Interviewer: The target is a DUF2958 domain-containing protein from an uncultured Caudovirales phage.

Target sequence: METQKAKRKHQLLTQEIKAKLQPLYNSEKHPEMEAIAQVKFFSPYSQWTWYAIEFDGVDTFWGLVDGFEMEYGYFSYSELEAVSVFGGVPAVERDCYWSPRPVKEIEAEILSRAVRV

Starting nanobody: QVQLVESGGGSVQAGGSLRLSCAASGRDFSTLVMAWFRQAPGKERENVAVIFPRGGSTYYAESVKGRFTISRDNAKNTVYLQMNSLKPEDTAVYYCAAEDLGGNPFESTEENIYWGQGTQVTVSS

This is the structural model for those sequences.
């Protein structure tokens, strides 16, 4: 097999990050806990950004998605892994210079940039 | 339509350096994902390096990592490939490529890829 799939510079998900992500539905079960986004993924050629709060251990994240609109929702690890350009160069990255933050702070920052509401 | 024009190819002895340039026109350069590919005689075209329009993100093939550097100058609508420590196996036609995804990260297809005419690089021992 000679297909030259590009290797990522940095894995989207490390064991350290997996250990910090809460299980799915944790925010519903524990509304008194402040929701912390543990990892930021981004598209280096669009404005799309994904902030993961919860993970099922396999494929499904829950978190804040800043795409065409800002929404809370579920998104797929394997789908992010598959995004590519030029037929195989991975095109969703983990922001390695970003630190975990309360999702309310992230939401407020996104809303302040969209002041034209 | 994106138009791509390469320059800077030529002949050099092993261990030498060359800098390729690719001028792009026809669309907003600041939104294009730019890349260099190469094709050696009898081989398939392969990706050498990619540079994304945001954040300075780059990708390099393992065979060139540490020796080649891709960069872009958005003011000049130009992408560069600095090739150092050249080896005879780097001999190929080098192609500039651009992919325009319109801001949607999920819609990559080969139909959105534009190619330059190619420039020959020859490295002699």
């Amino acid at each position: 097999m000679e297909t030259q799939k590009a290797k990522r510079k940095h894995q989207l998900l490390t064991q350290e990050i997996k250990a910090k992500l809460q299980p799915l539905y944790n925010s519903e079960k524990h509304p008194e806990m402040e929701a912390i986004a543990q990892v930021k993924f981004f598209s280096p050629y669009s404005q799309w950004t994904w902030y993961a709060i919860e993970f099922d251990g396999v494929d499904t994240f829950w978190g804040l998605v800043d795409g065409f609109e800002m929404e809370y929702g579920y998104f797929s690890y394997s789908e992010l892994e598959a995004v590519s350009v030029f037929g195989g160069v991975p095109a969703v990255e983990r922001d390695c210079y970003w630190s975990p933050r309360p999702v309310k702070e992230i939401e407020a920052e996104i809303l302040s940039r969209a002041v034209r509401v | 339509q994106v138009q791509l024009v390469e320059s800077g190819g030529g002949s050099v002895q092993a261990g030498g350096s060359l800098r390729l340039s690719c001028a792009a026109s026809g669309r907003d350069f600041s939104t294009l994902v730019m890349a260099w590919f190469r094709q050696a005689p009898g081989k398939e075209r392969e990706n050498v390096a990619v540079i994304f329009p945001r954040g300075g993100s780059t990708y390099y093939a393992e065979s060139v990592k540490g020796r080649f550097t891709i960069s872009r100058d958005n003011a000049k609508n130009t992408v560069y490939l600095q090739m150092n420590s050249l080896k005879p196996e780097d001999t190929a036609v080098y192609y500039c490529a651009a992919e325009d995804l319109g801001g949607n990260p999920f819609e990559s297809t080969e139909e959105n890829i534009y190619w330059g005419q190619g420039t020959q690089v020859t490295v002699s021992s």

Numbering runs sequentially along each chain. How does the binder sit?

Designer: Every structure and outcome here is computed, not measured. Binder V33, A35, F37, V50, A97, E99 and I113 surround target F86. CDR2 lies against target P44 and Y45, while CDR3 reaches target W48, W50 and V83.

Interviewer: Binder A35 in CDR1 touches target F86, and L101 in CDR3 touches target Y45. Is predicted binding better with A35→G and L101→S?

Designer: No, about the same, so neither is kept. G35 only grazes target F86, while S101 hydrogen-bonds to target Y45. Two hydrogen bonds disappear elsewhere, so gains and losses may cancel.

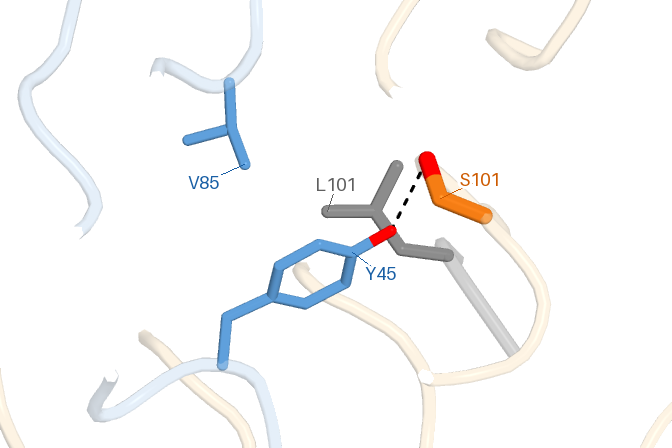
L101→S beside target Y45 and V85, with the old side chain gray, the new orange and the target blue. These views use one predicted model apiece and draw its polar contacts as dashes; a bond that most other predictions lack is treated as absent in the text.

Interviewer: Binder V33 in CDR1 contacts target Y45, V85 and F86; G103 in CDR3 brushes target S46 and W48. Do V33→I and G103→E cost predicted affinity?

Designer: No, it rises, making this the best design so far. I33 keeps the same partners, perhaps fitting more snugly, and E103's backbone bonds to target W48. Either could be responsible.

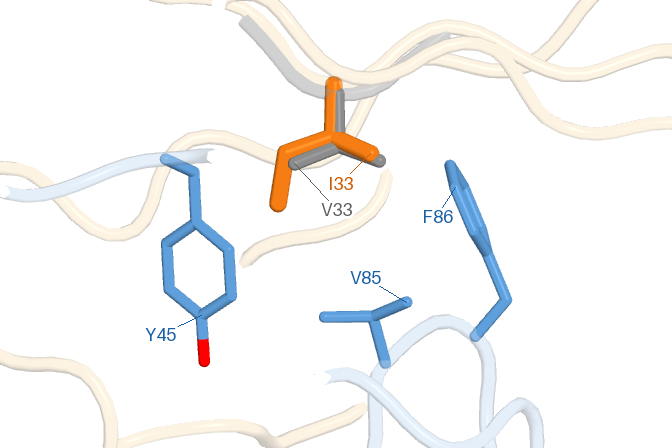
V33→I with target Y45, V85 and F86.

Interviewer: I33 now sits against those same target residues. With I33→L, is predicted binding up, down or flat?

Designer: Sharply down. L33 loses target Y45, and binder F52 loses target V85 and A91. Moving the side chain's branch point probably disturbs the neighbouring packing.

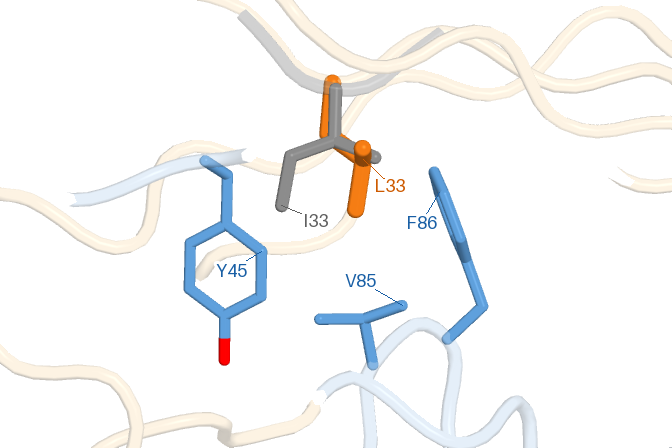
I33→L with target Y45, V85 and F86.

Interviewer: Binder S57 in CDR2 hydrogen-bonds to target E93. Is S57→A favourable or unfavourable?

Designer: Strongly unfavourable in the prediction. Alanine merely skims target P44 and has no hydroxyl to offer the carboxylate, which likely explains the drop.

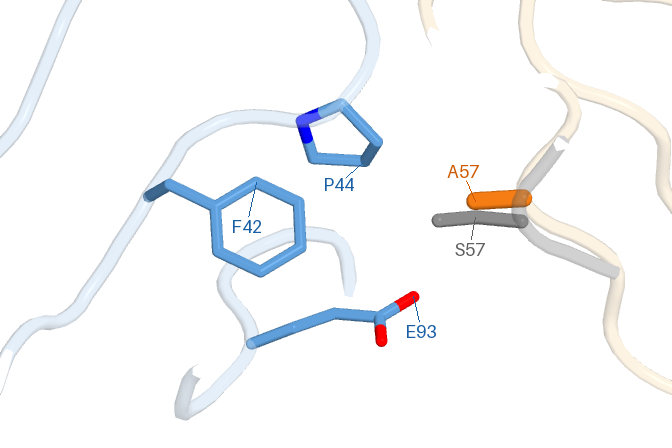
S57→A with target F42, P44 and E93.

Interviewer: Binder P105 in CDR3 rests on target Y45 and W48, its backbone bonding to Y45. Does P105→F do anything?

Designer: Yes, it weakens predicted binding. F105 keeps those contacts and adds target S46, so the contacts don't explain the loss.

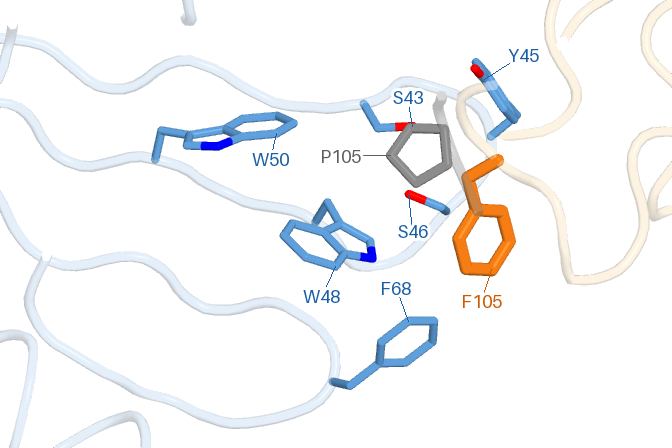
P105→F with target Y45, S46 and W48.

Interviewer: Next door, binder F106 lies against target W48, W50 and V83. Does F106→K improve predicted binding?

Designer: No, it's about level and isn't kept. K106 leaves that hydrophobic patch, but its backbone bonds to target Y45 and S84, and binder P105 reaches target W50, possibly compensating.

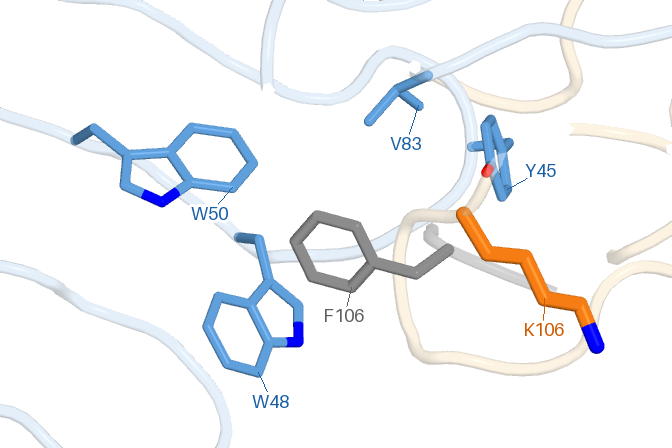
F106→K with target Y45, W48, W50 and V83.

Interviewer: Starting from those same proline and phenylalanine contacts, do P105→V and F106→S together lose affinity?

Designer: No, predicted affinity improves, and this becomes the best design so far. V105 takes over target W48, W50 and V83, S106 pairs backbones with target S84, and binder E103 gains target S46 and Q47. The loop seems to settle better with this division of labour.

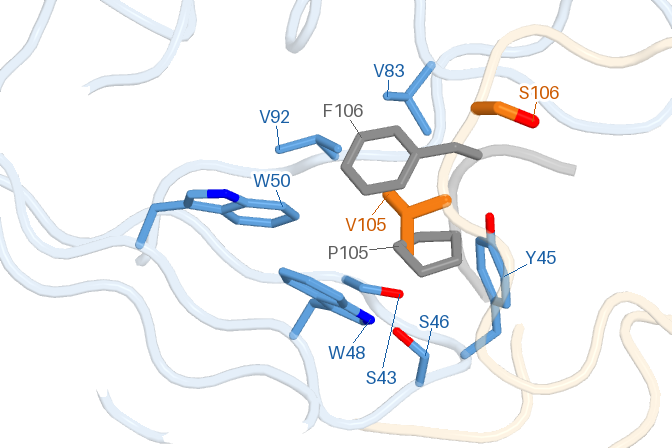
P105→V and F106→S with target W48, W50 and V83.

Interviewer: Binder I33 touches target Y45, V85 and F86, and S106 has that backbone bond. Up, down or flat for I33→V with S106→Y?

Designer: Far down, as modelled. V33 keeps its partners. Y106 swaps the S84 bond for target W48, W50, L80 and V83, while binder E103 loses target S46 and Q47. The ring may undo the loop's arrangement, though the shorter valine could contribute.

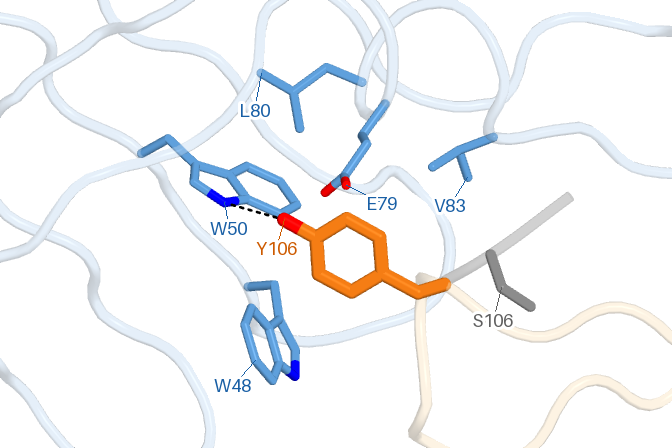
S106→Y with target W48, W50, L80 and V83.

Interviewer: With I33 still on target Y45, V85 and F86, is I33→L favourable alongside the revised CDR3?

Designer: It's predicted to be very unfavourable. Leucine keeps those partners this time, but binder F52 loses target A91 and binder S57 loses target E93. Again, shape seems to matter beyond hydrophobicity.

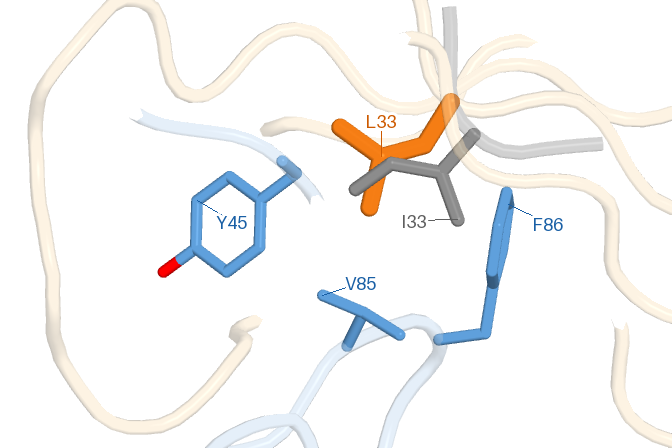
I33→L with target Y45, V85 and F86.

Interviewer: Binder F52 in CDR2 contacts target P44, Y45, V85 and A91; I113 in CDR3 touches target F86. Do F52→I and I113→L change anything?

Designer: Yes, predicted binding falls steeply, and no reliable placement emerges. Losing the broad ring may matter, but the two effects can't be separated.

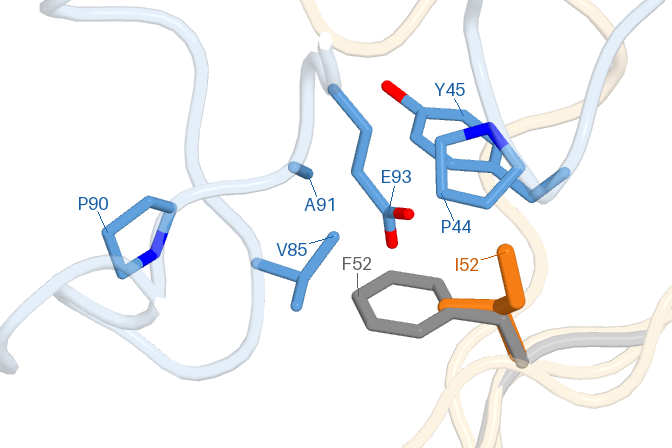
F52→I, laid onto the earlier pose, with target P44, Y45, V85 and A91.

Interviewer: Binder A35 touches target F86. E99 in CDR3 lies against target V85 and F86, bonding to F86's backbone. Is binding better with A35→V and E99→V?

Designer: No, the prediction is much worse, with the docking uncertain. V35 might crowd target F86, and V99's side chain cannot hydrogen-bond.

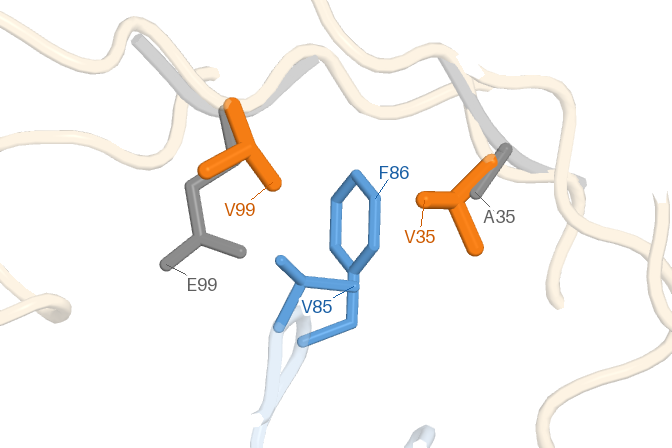
E99→V and A35→V, laid onto the earlier pose, with target V85 and F86.

Interviewer: Binder F52 covers target P44, Y45, V85 and A91. E103 touches target S46, Q47 and F68, bonding to Q47 and W48. Do F52→W and E103→T lose affinity?

Designer: Yes, the predicted loss is large, leaving no trustworthy pose. Tryptophan may be too big, or threonine too short.

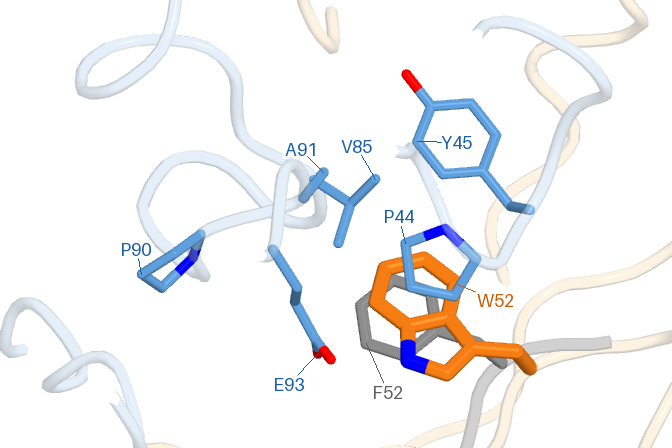
F52→W with target P44, Y45, V85 and A91.

Interviewer: Binder R54 in CDR2 lies along target P44, Y45 and S46, bonding to the backbones of P44 and S46. V105 covers target W48, W50 and V83. Which way does binding go with R54→G and V105→I?

Designer: Well down in the prediction. I105 adds target Y45, but G54 holds no lasting contact, and binder S57 and E103 each lose a hydrogen bond. Arginine's lost grip is a plausible cause, though not isolated.

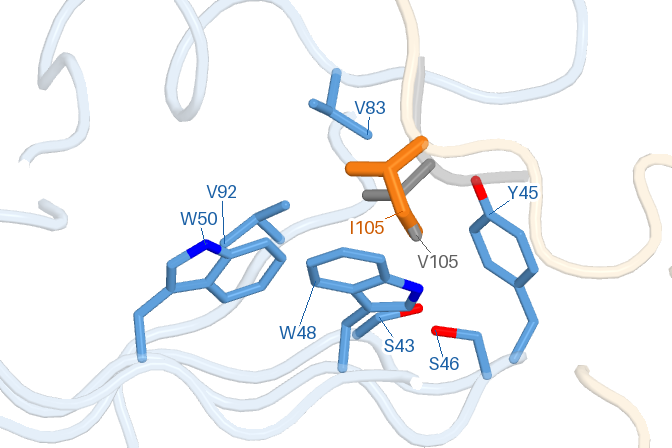
V105→I with target Y45, W48, W50 and V83.

Interviewer: Binder V105 occupies that patch and S106 bonds to target S84. Are V105→W and S106→W favourable?

Designer: They're predicted to be highly unfavourable. W105 spreads across target S43, Y45, S46, W48 and W50, W106 trades target S84 for F68, and binder E103 loses target S46 and Q47. Such bulk probably displaces the loop.

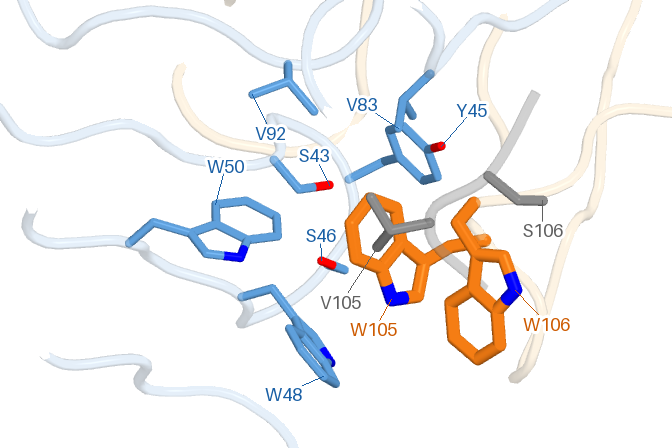
V105→W and S106→W with target Y45, W48, W50 and V83.

Interviewer: Binder T58 in CDR2 only brushes target K9. Does T58→D do anything at all?

Designer: Yes, it strengthens predicted binding, giving the best design so far. D58 makes no persistent contact, but binder S57 adds a backbone bond to target E93 and binder Y59 meets target K7. Attraction to the nearby lysines might help indirectly.

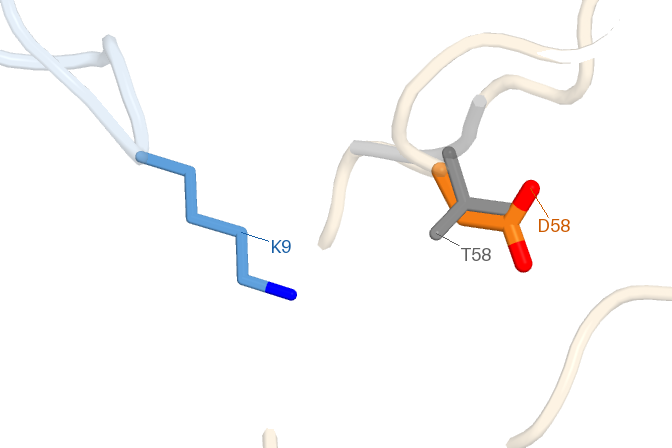
T58→D near target K9.

Interviewer: Binder F52 still touches target P44, Y45, V85 and A91. Is binding better with F52→Q alone?

Designer: No, it's predicted to be far worse, without a dependable pose. A flexible, polar side chain presumably can't replace the ring on this largely nonpolar surface.

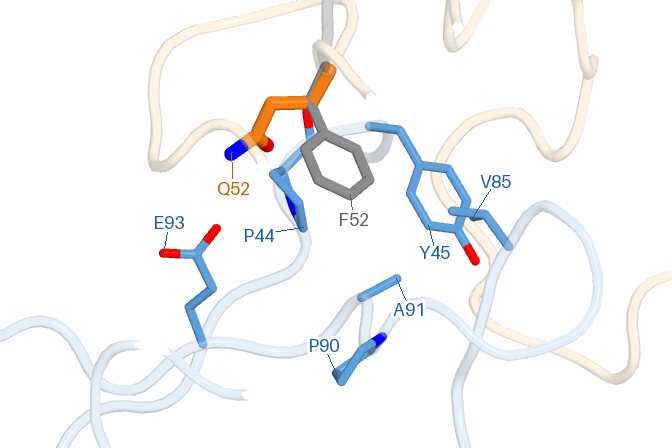
F52→Q, laid onto the earlier pose, with target P44, Y45, V85 and A91.

Interviewer: Binder Y59 in CDR2 rests on target K7 and V89. Does Y59→F lose affinity?

Designer: No, predicted affinity is preserved, though the substitution isn't kept. F59 retains target V89 and exchanges K7 for A6, suggesting the hydroxyl matters little.

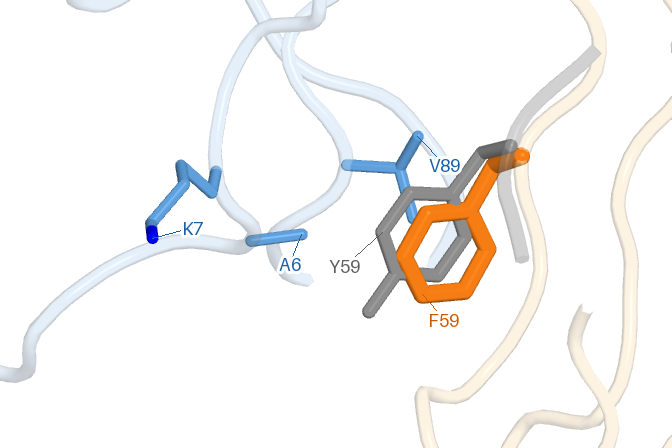
Y59→F with target A6, K7 and V89.

Interviewer: Which design is best overall?

Designer: The mutant carrying V33→I, T58→D, G103→E, P105→V and F106→S. It has a confidently modelled interface and is predicted to bind far better than the start.

Final sequence: QVQLVESGGGSVQAGGSLRLSCAASGRDFSTLIMAWFRQAPGKERENVAVIFPRGGSDYYAESVKGRFTISRDNAKNTVYLQMNSLKPEDTAVYYCAAEDLGENVSESTEENIYWGQGTQVTVSS

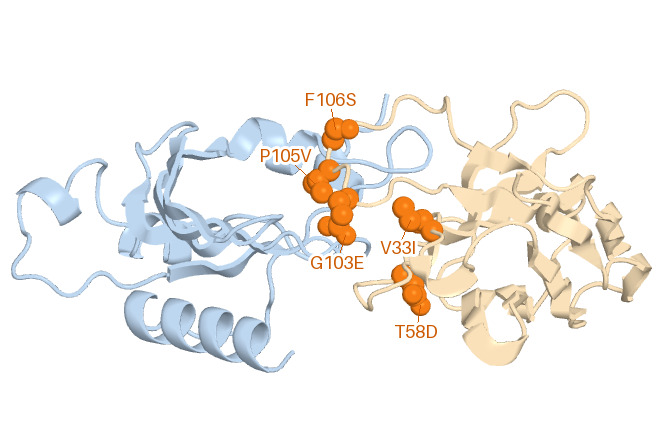
The final complex, with the target pale blue, the binder pale orange and changed side chains as orange spheres.

Interviewer: What does this target want from a binder?

Designer: The predictions favour a close-fitting pocket around target F86, with isoleucine at binder 33 and with A35, E99 and I113 retained. In CDR2, they favour phenylalanine at 52 against target P44, Y45, V85 and A91, a hydroxyl at 57 for target E93, aspartate at 58 and an aromatic ring at 59. In CDR3, they favour compact V105 on target W48, W50 and V83, small S106 beside target S84, and E103 along target S46 and Q47.

They disfavour leucine at 33, glutamine at 52, alanine at 57 and large rings at 105, or at 106 once valine fills the patch. R54 also looks worth keeping, although the evidence for it, as for A35, E99, E103, S106 and I113, comes from paired substitutions.